# Fitting a nanobody to an XRE-family antidote protein

A site that mixes oily and charged side chains poses a chemical problem: a binder must cover the nonpolar surface without stripping water from charges it cannot partner. Here that site belongs to an XRE-family plasmid maintenance system antidote protein from Alphaproteobacteria, and the binder is a nanobody.

Target sequence: MVAVHPGRILKRELEARAMSANRLAIALRLPSGRITDILNGKRGISPETALRLGRYFGNEPRFWMNLQSTYELAVAEREIGEKIIAEITPDAA

Starting nanobody: QVQLQESGGGLVQAGGSLRLSCAASGNISSIYIYGWYRQAPGKERELVASITDDGEADYADSVKGRFTISRDNAKNTVYLQMNSLKPEDTAVYYCAALASLSLVPNSSPGSPYHYWGQGTQVTVSS

All structures and binding effects here are computed, not measured, and may be mistaken. Numbering is sequential along each chain rather than following an antibody scheme. Every swap is in the binder, and each mutant is built from and compared with the working design, the best so far.

## 1. What does Leu101→Ile/Pro105→Lys do in CDR3?

Result: Predicted affinity rises sharply, and this becomes the working design. Ile101 keeps leucine's backbone hydrogen bond to target Glu13 and its packing on target Glu13, Asn59, Phe63 and Trp64, while adding Phe57. Lys105 gives up proline's contact with target Asn59 and only grazes Glu60. Binder Ser107 and Ser108 gain backbone hydrogen bonds to target Glu60 and Asn66, respectively. The loop may settle better, though neither swap can be credited alone.

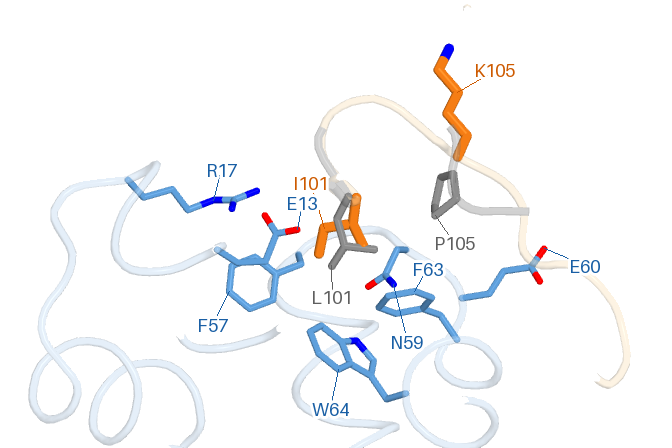
Leu101→Ile/Pro105→Lys near target Glu13, Phe57, Asn59, Glu60, Phe63 and Trp64, with old side chains gray, new ones orange and target residues blue. Each close-up shows one of several predicted models, with close polar atoms joined by dashes; the description keeps to bonds found in a majority of the models.

## 2. How does Asn106→Ser/Gly110→Asp fare in CDR3?

Result: The pair is computed to be favorable and is kept. Before and after, position 106 merely brushes target Glu60, and 110 brushes target Asn66. Any benefit is probably indirect: binder Ser102 gains a hydrogen bond to target Arg17, and binder Ser107 now rests against target Arg62.

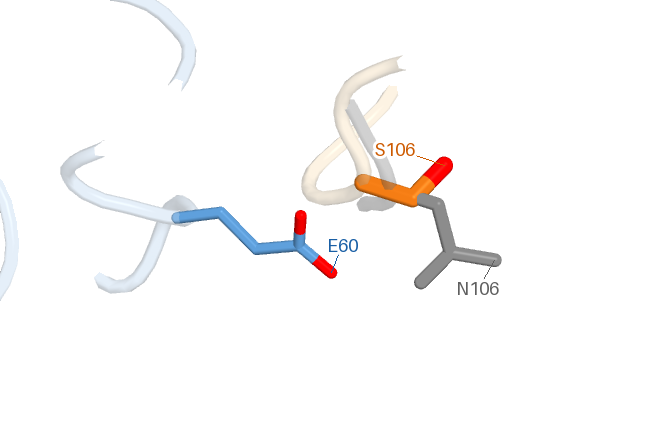
Asn106→Ser beside target Glu60.

## 3. What follows from Thr52→Ala/Asp53→Glu/Ser107→Asp in CDR2 and CDR3?

Result: Predicted affinity falls steeply, so the working design stands. Position 52 stays marginal, and Glu53 preserves the salt bridge to target Arg12, although binder Asp54 loses its own. Ser107 lay against target Glu60, Arg62 and Phe63 and hydrogen-bonded to Glu60, Phe63 and Asn66; Asp107 holds none of these. A larger, charged group may not fit there.

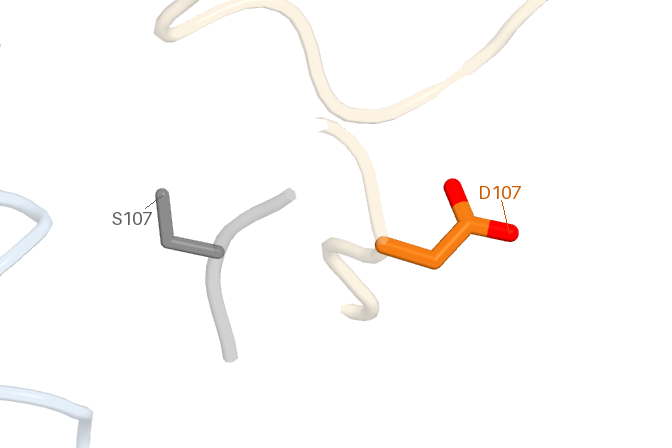
Ser107→Asp, with the old binder laid onto the new pose and no target residue close enough to draw.

## 4. What is the effect of Tyr32→Trp/Asp58→Arg/Ser111→Thr, one swap in each CDR?

Result: Predicted affinity rises, and all three carry forward. Trp32 still covers target Arg12 and Glu13 and reaches Ala16, though here it lacks tyrosine's Ile9 contact and Glu13 hydrogen bond. Arg58 keeps target Val2 and trades a hydrogen bond to the Ala3 backbone for packing on Val4, despite the like charge of target Arg8 nearby. Thr111 retains the backbone bond to target Asn66, and binder Asp61 gains a salt bridge to target Arg78. Broader nonpolar coverage may contribute.

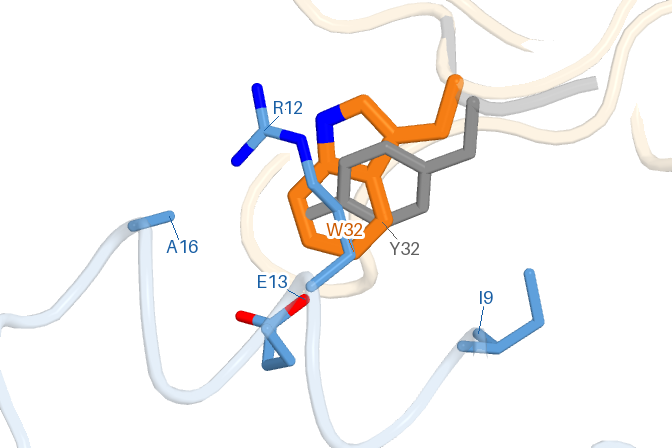
Tyr32→Trp among target Ile9, Arg12, Glu13 and Ala16.

## 5. How does CDR3 respond to Ser107→Asp/Ser108→Tyr/Pro109→Gly?

Result: The mutant is computed to be strongly unfavorable and is dropped. Asp107 again loses all of serine's contacts, and Tyr108 loses the backbone hydrogen bond to target Asn66. Gly109 makes such a bond instead, but binder Pro112 leaves target Phe63. Two bulkier residues beside a flexible glycine probably reshape the loop.

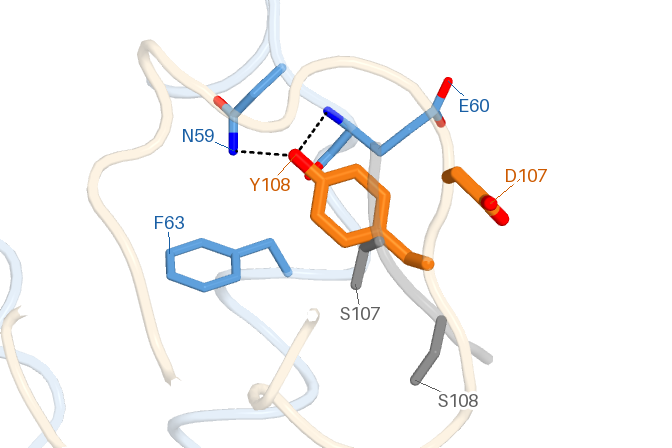
Ser107→Asp/Ser108→Tyr near target Asn59, Glu60 and Phe63, with the old binder laid onto the new pose.

## 6. What comes of Thr52→Leu/Ser100→Arg/Ser102→Arg in CDR2 and CDR3?

Result: A large fall in predicted affinity leaves the working design in place. Both serines hydrogen-bonded to target Glu13, and Ser102 also to Arg17. Neither arginine forms a salt bridge with that glutamate: Arg100 turns to target Ala16, and Arg102 makes only glancing contact. Leu52 gains target Val4 while binder Ile33 loses it. Opposite charge seems little help without suitable geometry.

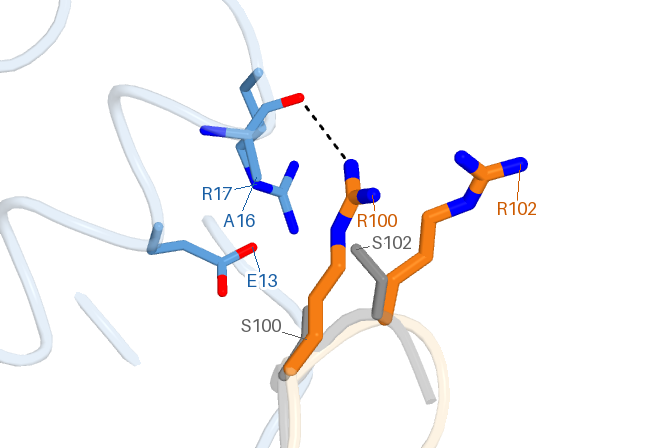
Ser100→Arg/Ser102→Arg near target Glu13, Ala16 and Arg17.

## 7. What does Tyr34→Thr/Glu56→Ser/Ala99→Val do across the three CDRs?

Result: These swaps are computed to be favorable and join the working design. Positions 34 and 99 have no lasting target contact in either form, and Ser56 gives up glutamate's salt bridge to target Arg8. Binder Thr52 now packs on that arginine, and binder Ala60 on target Val2. The swapped residues' own contacts do not explain the gain.

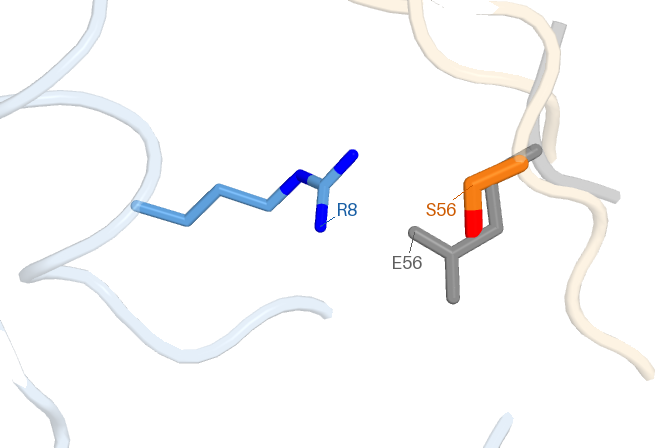
Glu56→Ser beside target Arg8.

## 8. How does Trp32→His/Ile33→Leu/Arg58→Val fare in CDR1 and CDR2?

Result: Predicted affinity falls a long way, and the mutant is set aside. Trp32 hydrogen-bonds to target Glu13 in the working design; His32 does too, but misses Ala16. Leu33 keeps target Val4 and Ile9. Val58 touches only target Val2, where arginine also covered Met1 and Val4. The smaller side chains at 32 and 58 plausibly leave too much surface uncovered.

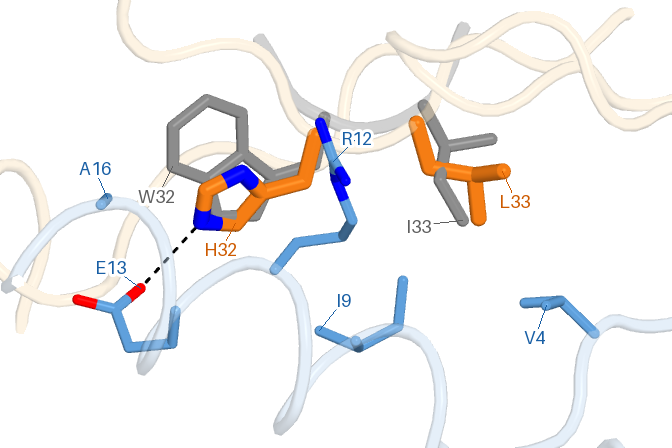
Trp32→His/Ile33→Leu near target Val4, Ile9, Arg12, Glu13 and Ala16.

## 9. What happens with Leu98→Asp/His114→Asn in CDR3?

Result: The pair is computed to be highly unfavorable and is not kept. No reliable pose emerges, so the new contacts are unknown. Leu98 packed on target Ile9 and Phe63, and His114 on the same phenylalanine. Burying a carboxylate against these nonpolar groups would probably be costly.

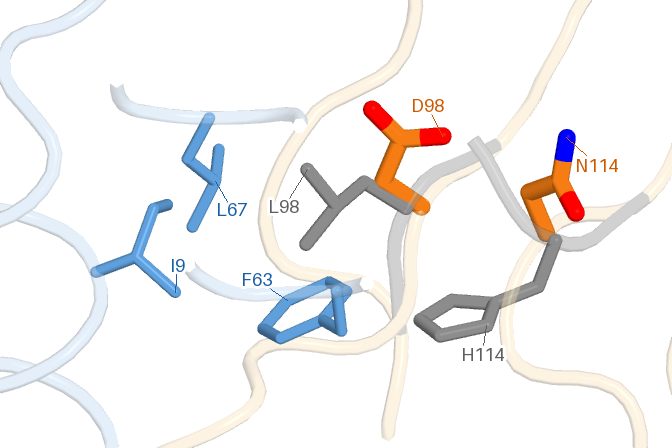
Leu98→Asp/His114→Asn laid onto the earlier design's pose, near target Ile9, Phe63 and Leu67.

## 10. What does CDR3 make of Leu98→Pro/Ser102→Pro?

Result: Predicted affinity falls heavily, and the working design stays. The complex cannot be modelled with confidence. Proline lacks leucine's reach toward target Ile9 and Phe63, and serine's hydroxyl for target Glu13 and Arg17. Either swap might also distort the backbone.

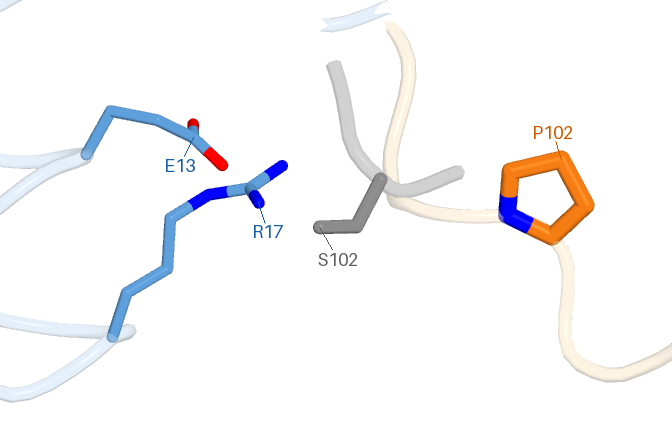
Ser102→Pro laid onto the earlier design's pose, beside target Glu13 and Arg17.

## 11. What follows from Asp54→Glu/Ser107→Asn/Pro109→Ala in CDR2 and CDR3?

Result: This combination is computed to be very unfavorable and is discarded. Glu54 loses aspartate's salt bridge to target Arg8. Asn107 only skims the target residues that serine held, although Ala109 gains a backbone hydrogen bond to target Asn66. Asparagine is neutral, so size, and not just charge, may matter at 107.

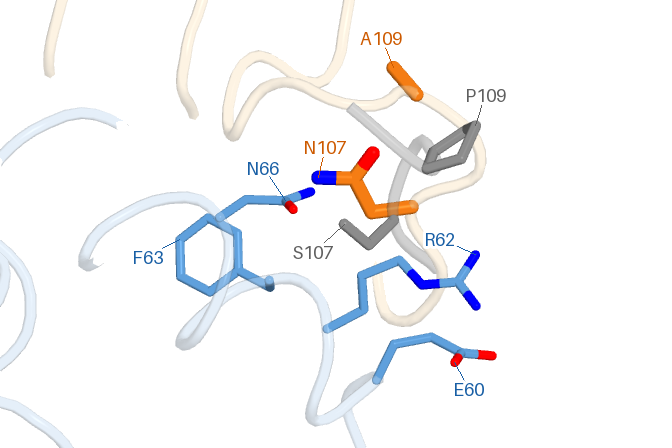
Ser107→Asn/Pro109→Ala near target Glu60, Arg62, Phe63 and Asn66.

## 12. What is the effect of Ile33→Val/Ser106→Tyr in CDR1 and CDR3?

Result: Predicted affinity is essentially unchanged, as the working design remains too. The shorter Val33 keeps target Val4 but loses Ile9. Tyr106, like serine, only grazes target Glu60, suggesting that this position has room to spare.

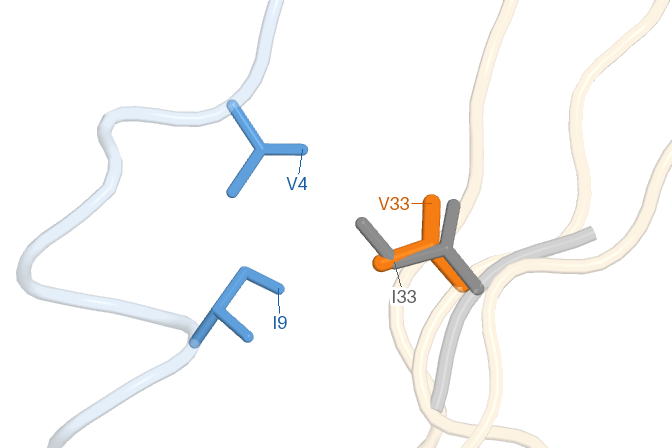
Ile33→Val beside target Val4 and Ile9.

## 13. How does Leu98→Arg/Ser100→Glu fare in CDR3?

Result: Predicted affinity falls drastically, so neither swap is adopted. With no trustworthy pose, only the old contacts offer clues. Arg98 would bring charge to target Ile9 and Phe63, and Glu100 would replace a hydrogen bond to target Glu13 with likely repulsion.

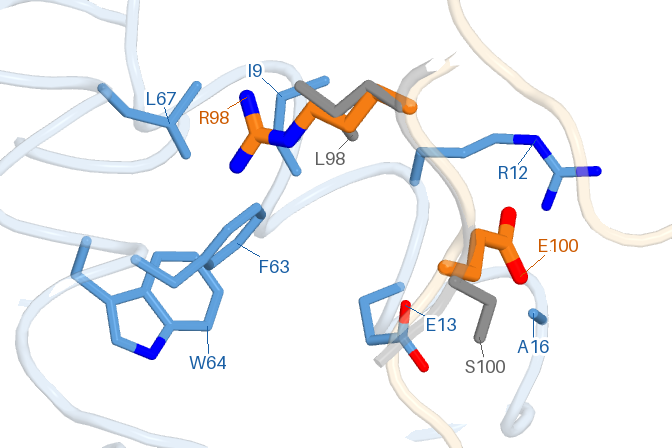
Leu98→Arg/Ser100→Glu laid onto the earlier design's pose, near target Ile9, Arg12, Glu13, Ala16, Phe63, Trp64 and Leu67.

## 14. What does Arg58→Lys/Ser107→Ala do in CDR2 and CDR3?

Result: The pair is computed to be about neutral and is not carried forward. Lys58 still covers target Met1 and Val2 but misses Val4. Ala107 loses the hydroxyl's hydrogen bonds, yet keeps the backbone bond to target Glu60 and the packing on Glu60, Arg62 and Phe63. Smallness appears to matter more than the hydroxyl.

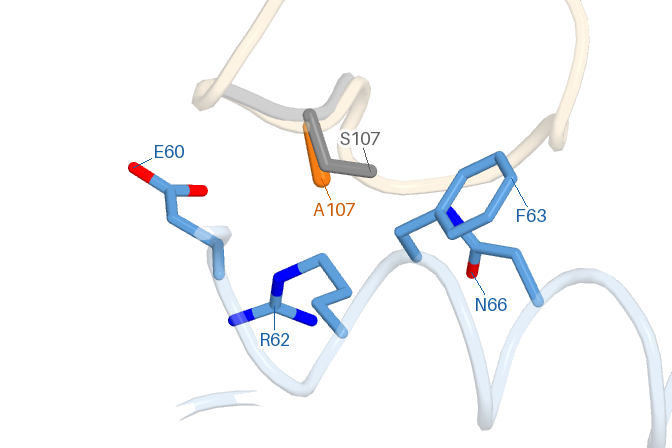
Ser107→Ala among target Glu60, Arg62, Phe63 and Asn66.

## 15. What comes of Ser50→Pro/Arg58→Gln/Ser107→Thr in CDR2 and CDR3?

Result: Predicted affinity falls, and the working design holds. Pro50 exchanges a hydrogen bond to the target Val2 backbone for packing on Val2 and Val4. Gln58 loses target Met1 and Val4. Thr107 keeps the same contacts that alanine did, so the cost may lie in CDR2, though no mutant separates these swaps.

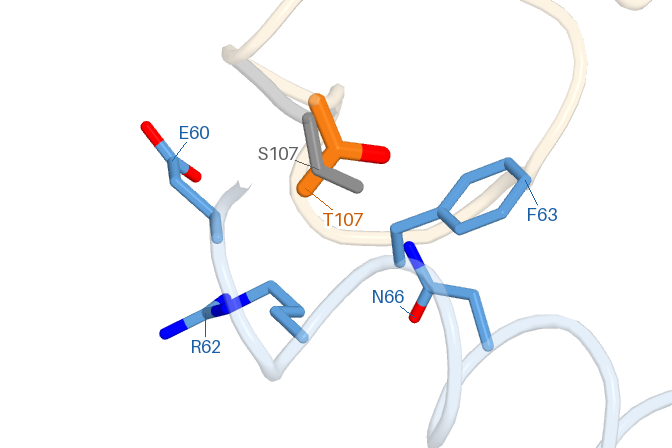
Ser107→Thr among target Glu60, Arg62, Phe63 and Asn66.

## 16. How does CDR3 respond to Ile101→Pro/Asp110→Lys?

Result: The swaps are computed to be severely unfavorable and are left behind. No dependable pose is found. Proline has no backbone NH, so it could break the bond from position 101 to target Glu13 and disturb the aromatic packing. Asp110 only brushed target Asn66, but its charge reversal cannot be cleared of blame.

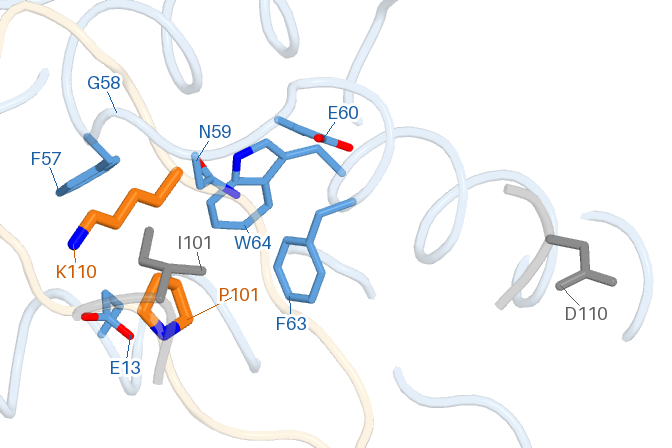
Ile101→Pro/Asp110→Lys laid onto the earlier design's pose, near target Glu13, Phe57, Gly58, Asn59, Glu60, Phe63 and Trp64.

## 17. What happens with Tyr59→His/Ile101→Val in CDR2 and CDR3?

Result: Predicted affinity stays about level, and the working design is retained. Val101 preserves all of isoleucine's contacts, suggesting that a smaller branched side chain suffices. His59 loses the backbone pairing with target Val2, and binder Ser102 loses its bonds to target Glu13 and Arg17, with little net effect.

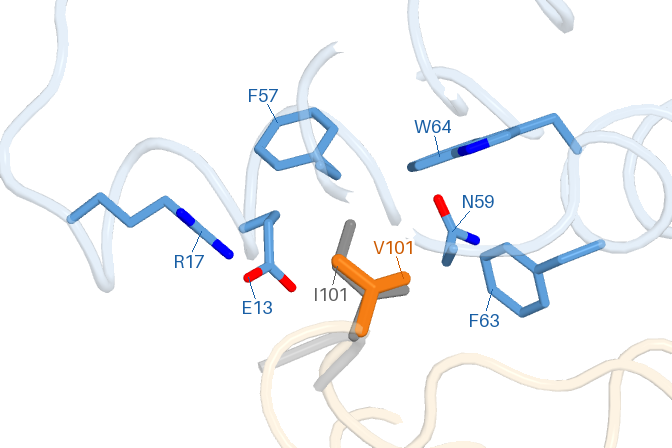
Ile101→Val near target Glu13, Arg17, Phe57, Asn59, Phe63 and Trp64.

## What this target wants from a binder

The best design is mutant 7, which also carries the swaps of mutants 1, 2 and 4. Its predicted affinity is far above the starting nanobody's, and its interface is modelled with confidence.

Final nanobody: QVQLQESGGGLVQAGGSLRLSCAASGNISSIWITGWYRQAPGKERELVASITDDGSARYADSVKGRFTISRDNAKNTVYLQMNSLKPEDTAVYYCAALVSISLVKSSSPDTPYHYWGQGTQVTVSS

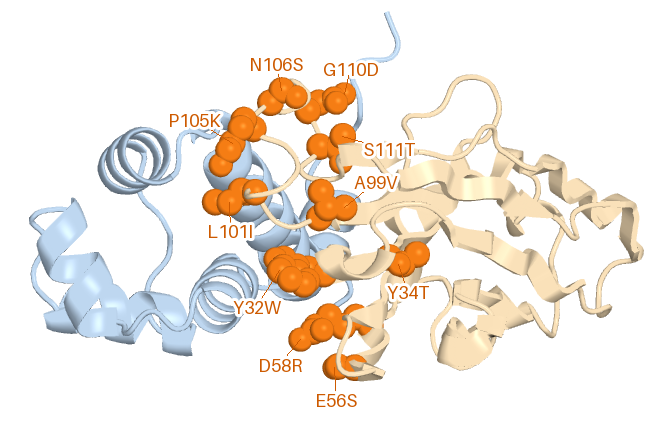
The whole final complex, with the target pale blue, the binder pale orange and side chains that differ from the start as orange spheres.

Because the swaps come in groups, lessons about single positions are inferences. The predictions favor a nonpolar center: binder Leu98 on target Ile9 and Phe63, and isoleucine or valine at binder 101 against target Phe57, Phe63 and Trp64, its backbone bonded to Glu13. They favor serine or alanine at binder 107, where the loop lies close to target Glu60, Arg62 and Phe63.

Around that center, they favor a large aromatic at binder 32 over target Arg12 and Ala16, and a long arginine or lysine at binder 58 along the target's N-terminus. Small polar side chains at binder 100 and 102 suit target Glu13 and Arg17, while binder Asp53 and Asp54 pair with target Arg12 and Arg8, respectively.

The predictions argue against charge at binder 98, proline at 98, 101 or 102, long charged side chains at 100 and 102, and aspartate or asparagine at 107.